# Minibinder design against an aromatic ring hydroxylase

Target, an aromatic ring hydroxylase or one domain of it: MIDLDEVRERLKEVFDPEIGINVVDLGLIYVIEETEQGTVHVEMTMTTPGCPAHDTLSQSVEWAAAHATGVSMVYVDVVWDPPWTPECMSEEARAQLRI

Starting binder, a 90-residue minibinder: SRRKKIKKLLKIIKKMLKDLKKEFKRENGDDDVEIIALIDAALELLDAGDDRETLHELWRKLQELYANMSKKYRKPVSKIMKIFIKIMAQ

The site lay mostly on the target's loops and included Glu18 and Ile19, the stretch from Thr47 to Pro52, the segment from Pro83 to Met89, and the C-terminal region from Arg94 to Ile99. The binder faced it with helices 3 and 4, while Lys5 and Leu9 of helix 1 touched the target's last residue.

All structures and binding effects here are computed estimates, untested by experiment. Each variant was built from and compared with the reference, the best design up to that point.

## The binder's C-terminal end

The binder swap Gln90→Asn scored level with the starting design. Gln90, the final residue, had hydrogen-bonded to the backbone of target Leu97. The shorter Asn kept that bond, added one to the backbone of target Ile99 and rested against Arg98 and Ile99. However, binder Lys5 lost its hydrogen bond to Ile99, and binder Arg2 came close to the like-charged target Arg98. These changes may have cancelled, and the reference stayed as it was.

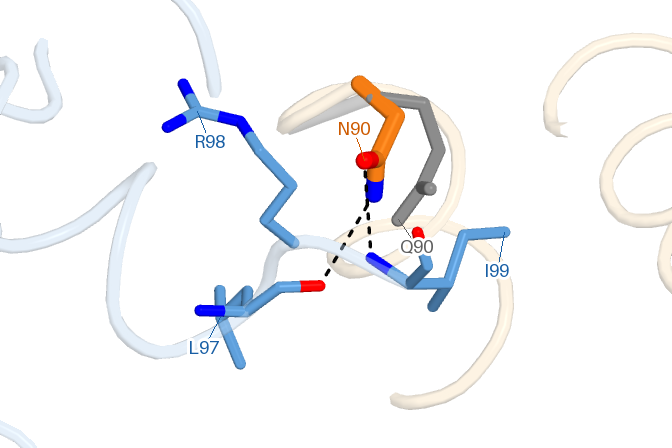
Gln90→Asn beside target Leu97, Arg98 and Ile99, with the old side chain in gray, the new one in orange and target residues in blue. The close-ups each come from a single predicted structure, whose polar contacts are dashed; the text follows the consensus of the predictions, so the two can differ.

Met88→Pro, in helix 4, brought a large predicted loss and was dropped. Met88 had lain against target Pro86 and hydrogen-bonded through its backbone to target Arg94. With proline, no reliable binding arrangement emerged. Proline lacks the amide hydrogen a helix needs, so it probably distorted the helix end as well as removing a long nonpolar side chain.

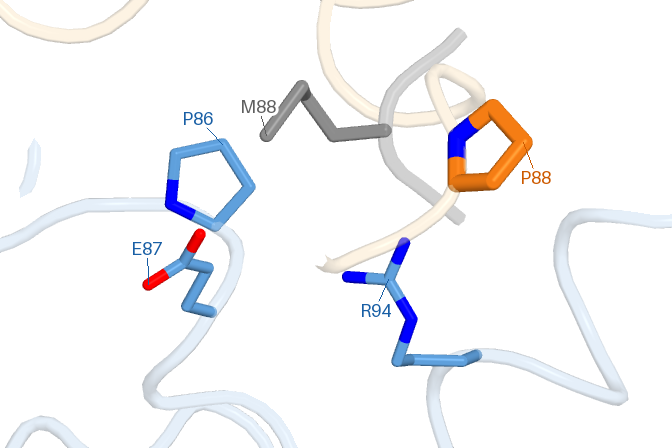
Met88→Pro with target Pro86, Glu87 and Arg94.

The pair Gln63→Asn and Ala89→Asp scored far below the reference and was also dropped. Gln63, in helix 3, had hydrogen-bonded to the backbone of target Thr47. Ala89 had sat against target Arg94 and Leu97, its backbone bonded to Arg98. The variant could not be placed on the target with confidence. Either shortening the glutamine or charging the alanine site could have hurt, and this variant could not separate the two.

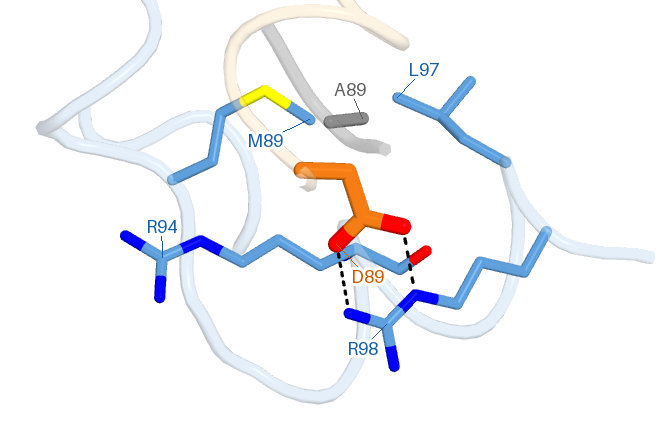
Ala89→Asp with target Met89, Arg94, Leu97 and Arg98.

## Helix 3 and the target surface around Trp84

Gln63→Glu was predicted to bind worse, so Gln63 stayed. Its hydrogen bond to the target Thr47 backbone disappeared, and glutamate only grazed Thr47, Pro49 and Trp84. Binder Ser78 and Gln90 also lost hydrogen bonds. Glutamate has nearly the same shape as glutamine but cannot donate to a backbone carbonyl, which may explain the loss.

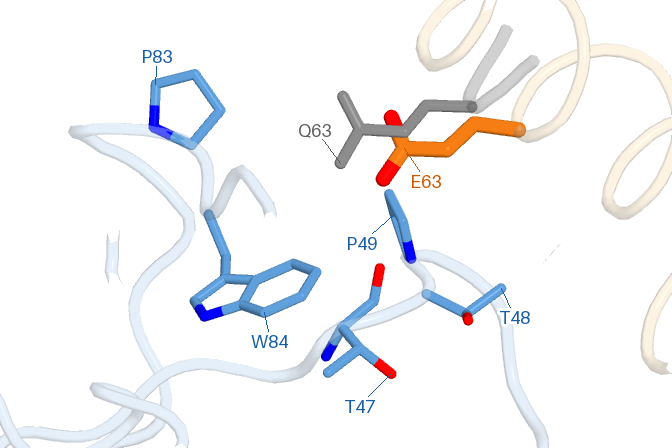
Gln63→Glu among target Thr47, Thr48, Pro49, Pro83 and Trp84.

Arg60→Phe gave a predicted gain and became the reference. The arginine had made no lasting contact with the target, whereas the phenyl ring settled on target Pro83 and Thr85. A proline ring and a threonine methyl group offer nonpolar surface that suits an aromatic side chain. Covering it apparently outweighed the loss of binder His56's contacts with target Glu87.

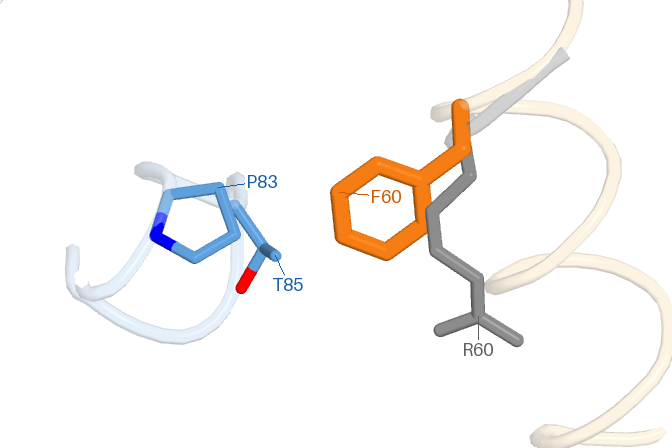
Arg60→Phe next to target Pro83 and Thr85.

Trp59→Thr was strongly disfavored by the calculation, and the tryptophan was kept. It had spread across target Trp84, Thr85 and Pro86 and hydrogen-bonded to the Trp84 backbone. Threonine reached only Thr85 and Pro86. Binder Gln63 picked up a bond to the Trp84 backbone, but binder Leu9, Phe84 and Met88 each lost a contact. A small side chain seemed unable to replace an indole that provided both broad coverage and a hydrogen-bond donor.

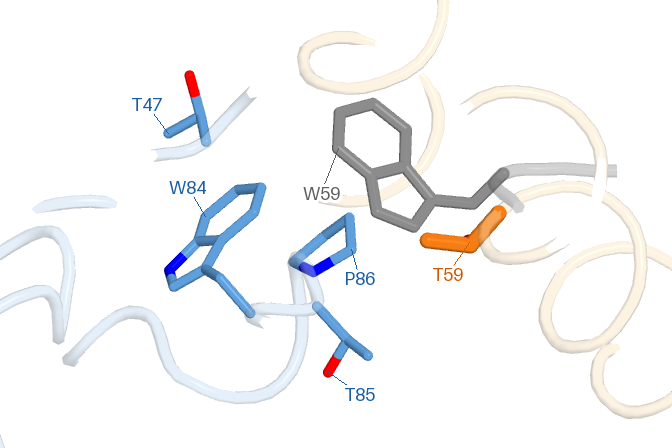
Trp59→Thr with target Thr47, Trp84, Thr85 and Pro86.

## Helix 4 against the target's C-terminal region

For Ala89→Glu, the predicted effect was strongly negative. Alanine had fitted against target Arg94 and Leu97, while the glutamate variant had no dependable bound structure. Nearby arginines might seem to invite an acid, but the helix ran close to the target here and probably left little room for one. The swap was discarded.

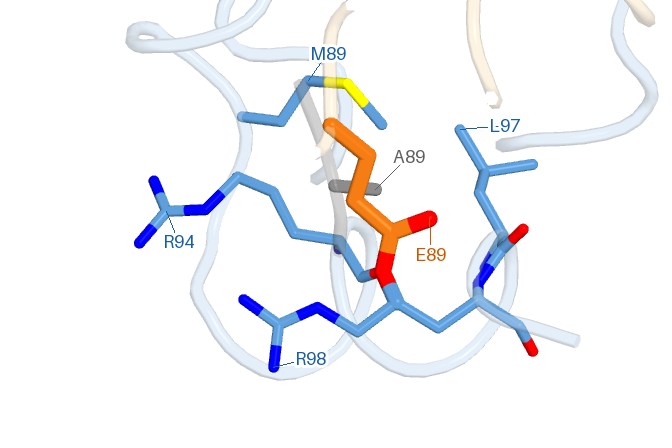
Ala89→Glu with target Met89, Arg94, Leu97 and Arg98.

Ala89→Gln scored far below the reference too, again without a trustworthy placement, and Ala89 remained. Because glutamine is neutral, charge alone could not account for both results. Bulk or polarity, where a methyl group had met target Arg94 and Leu97, was the likelier problem.

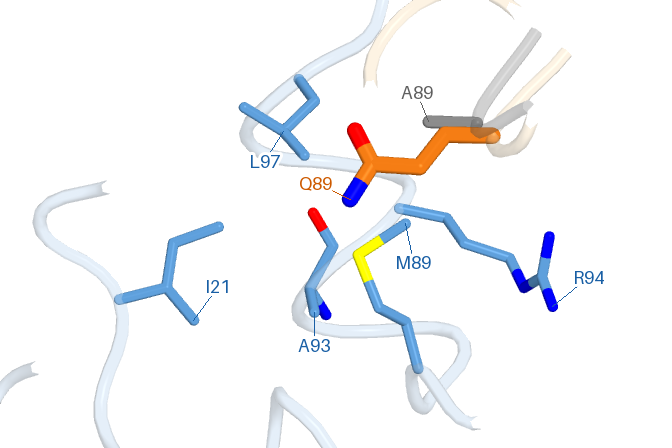
Ala89→Gln laid onto the earlier design's pose, with target Ile21, Met89, Ala93, Arg94 and Leu97.

## The acidic residues Glu87 and Glu18 of the target

His56→Asn, in helix 3, made no appreciable predicted difference and was not adopted. In this reference the histidine leaned on target Thr85. Asparagine instead hydrogen-bonded to target Glu87, which binder Arg52 also approached more closely. A hydrogen bond that competes with water often adds little, and here it may merely have offset the lost contact.

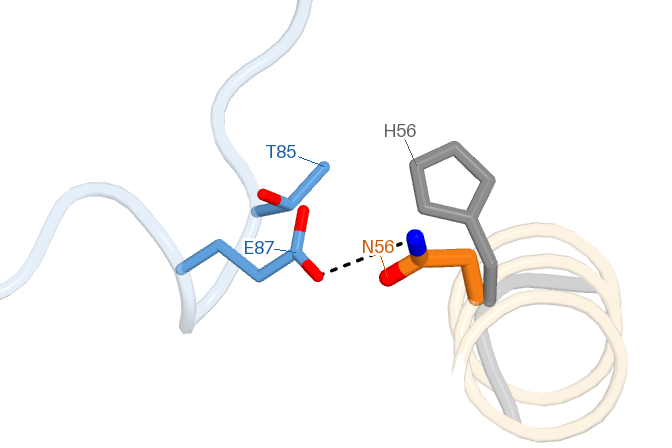
His56→Asn beside target Thr85 and Glu87.

Ser78→Arg was predicted to bind better and was carried forward alongside Phe60. In the reference, this helix 4 serine scarcely reached target Glu18. Arginine lay along Glu18, formed a salt bridge with it and hydrogen-bonded to target Thr47 and Thr48. Its length and positive charge plausibly let it engage both loops, although binder Lys82 gave up its contact with Glu18 and its bond to that residue's backbone.

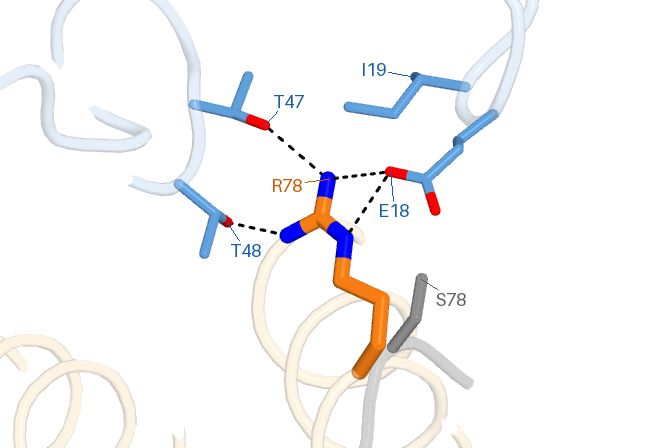
Ser78→Arg with target Glu18, Ile19, Thr47 and Thr48.

## The binder's tail and helix 4

Gln90→Asn, made on the reference containing Phe60 and Arg78, produced a predicted loss and was set aside. Gln90 now already bonded to the backbones of both target Leu97 and Ile99, so asparagine added only contact with Arg98 and Ile99. Meanwhile binder Lys5 lost its bond to Ile99, Leu9 lost touch with that residue, and binder Phe84 came away from target Pro86. With less to gain than before, the same swap may no longer have covered its costs.

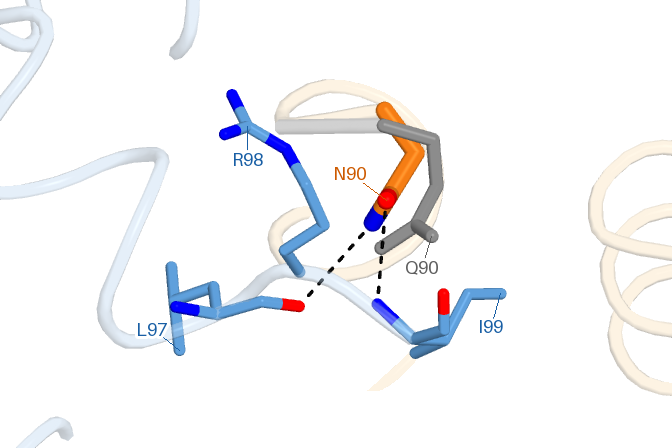
Gln90→Asn with target Leu97, Arg98 and Ile99.

Met81→Ile scored above the reference and replaced it. Methionine had pressed against target Thr48, which isoleucine hardly touched, so the residue's own contacts did not explain the gain. Binder Gln63, however, moved from the target Thr47 backbone to lie against and hydrogen-bond with Thr48, and binder Lys82 regained contact with Glu18. The shorter side chain may have made room for its neighbors.

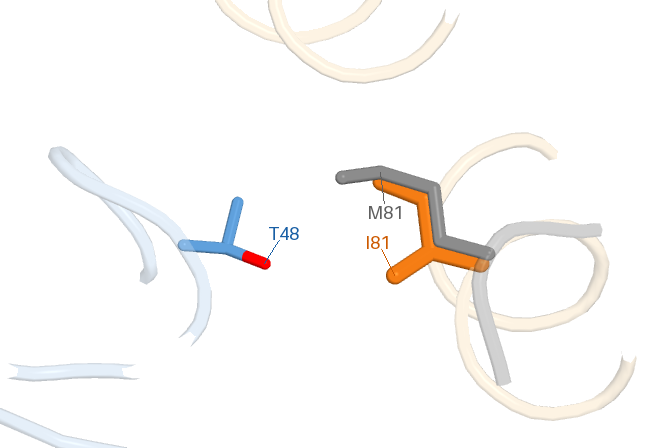
Met81→Ile near target Thr48.

Ala89→Asp on its own caused a large predicted loss and was rejected. Alanine's fit against target Arg94 and Leu97 again gave way to a complex that could not be modelled confidently. This swap could therefore have accounted for the earlier paired result, though the effect of Gln63→Asn remained unknown. Even a short polar side chain appeared to be too much here.

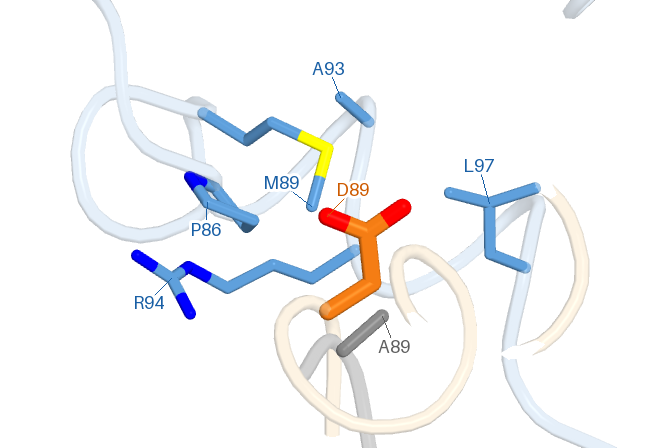
Ala89→Asp laid onto the earlier design's pose, with target Pro86, Met89, Ala93, Arg94 and Leu97.

## Helix 1 and the edges of the interface

Glu23→Asp left the prediction essentially unchanged and was not kept. Neither residue at this helix 1 position made sustained contact with the target, and the swap preserved the charge, so little effect would be expected.

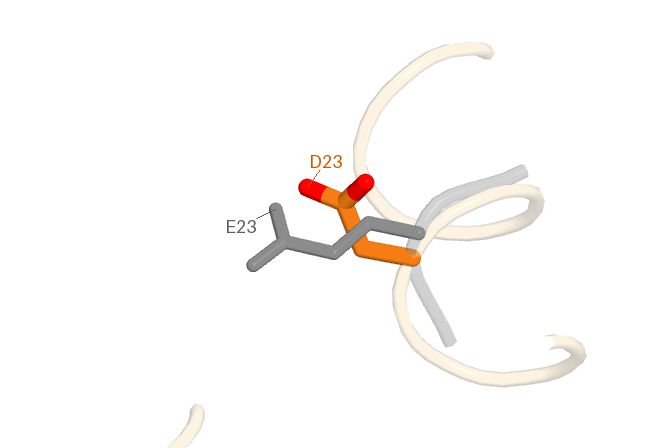
Glu23→Asp, with no target residue close enough to be drawn.

His56→Leu together with Gln90→Asn was favored by the calculation, and both entered the reference. His56 had no persistent target contact by then, whereas leucine lay against target Thr85 and Glu87, whose methyl and methylene groups can accommodate a nonpolar neighbor. Asn90 kept the backbone bonds to target Leu97 and Ile99 and added contact with Arg98 and Ile99. Binder Lys86 also reached Ile99, but Lys5 and Ala89 lost hydrogen bonds, and binder Arg2 again neared target Arg98. Asn90 alone had been neutral or unfavorable, which points toward leucine, but leucine was never tried alone and the gain belongs to the pair.

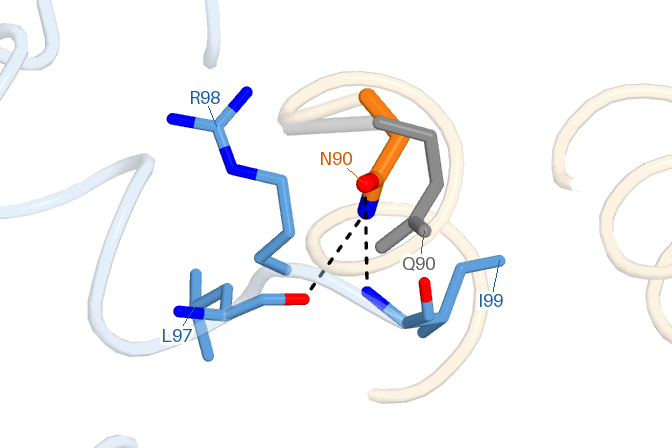
Gln90→Asn with target Leu97, Arg98 and Ile99.

Leu56→Tyr had a negative predicted effect, so leucine stayed. Tyrosine touched the same target residues, Thr85 and Glu87, and binder Arg78 gained contact with target Pro52. The contacts offered no clear reason for the loss, though the larger, rigid ring may have fitted less comfortably.

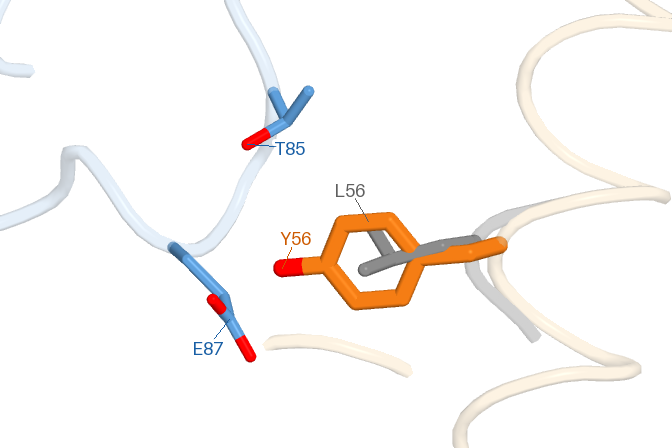
Leu56→Tyr against target Thr85 and Glu87.

Leu9→Ile scored about the same as the reference and was not adopted. Both isomers only brushed target Ile99, so the shape of this helix 1 side chain seemed to matter little.

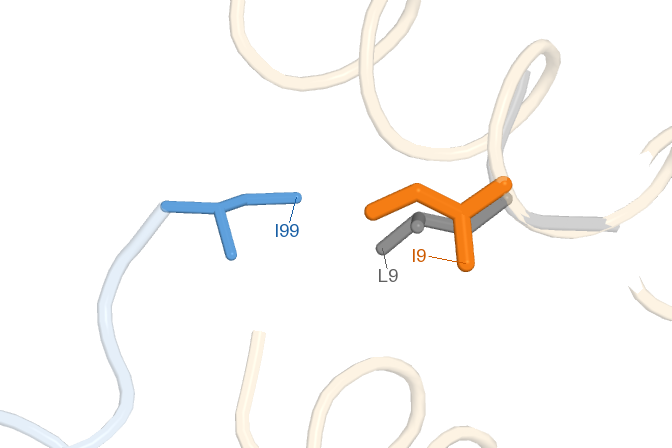
Leu9→Ile near target Ile99.

## The resulting design

The best design overall carried His56→Leu, Arg60→Phe, Ser78→Arg, Met81→Ile and Gln90→Asn. It was predicted to bind far better than the start, and its interface was modelled with confidence.

Final binder: SRRKKIKKLLKIIKKMLKDLKKEFKRENGDDDVEIIALIDAALELLDAGDDRETLLELWFKLQELYANMSKKYRKPVRKIIKIFIKIMAN

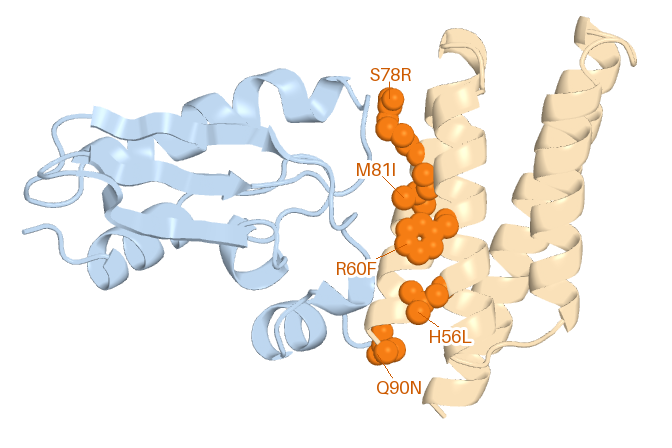
The whole final complex, with the target in pale blue, the binder in pale orange and side chains that differ from the start as orange spheres.

## What the predictions favor

Over the target's Pro83 to Glu87 segment, the predictions favored nonpolar coverage: tryptophan at binder position 59, phenylalanine at 60 and, with less certain credit, leucine at 56. Near the target's Glu18 and Thr48, they favored a long positive side chain at 78, neutral glutamine at 63 and isoleucine over methionine at 81. Binder Arg52 paired with target Glu87, Tyr66 covered Thr48 and Cys51, and Ile85 met Ile19, Trp84 and Met89, but none of these was varied.

Against the target's C-terminal region, the calculation preferred an intact helix through binder Met88 and a small alanine at 89. Either amide at 90 could bond to the target backbone, with the better choice depending on the rest of the design. Conservative swaps at 9 and 23 made little difference.

The largest predicted losses came from proline at 88, a larger polar or acidic residue at 89, and threonine in place of Trp59. Glutamate at 63 and tyrosine at 56 are also best avoided on these predictions.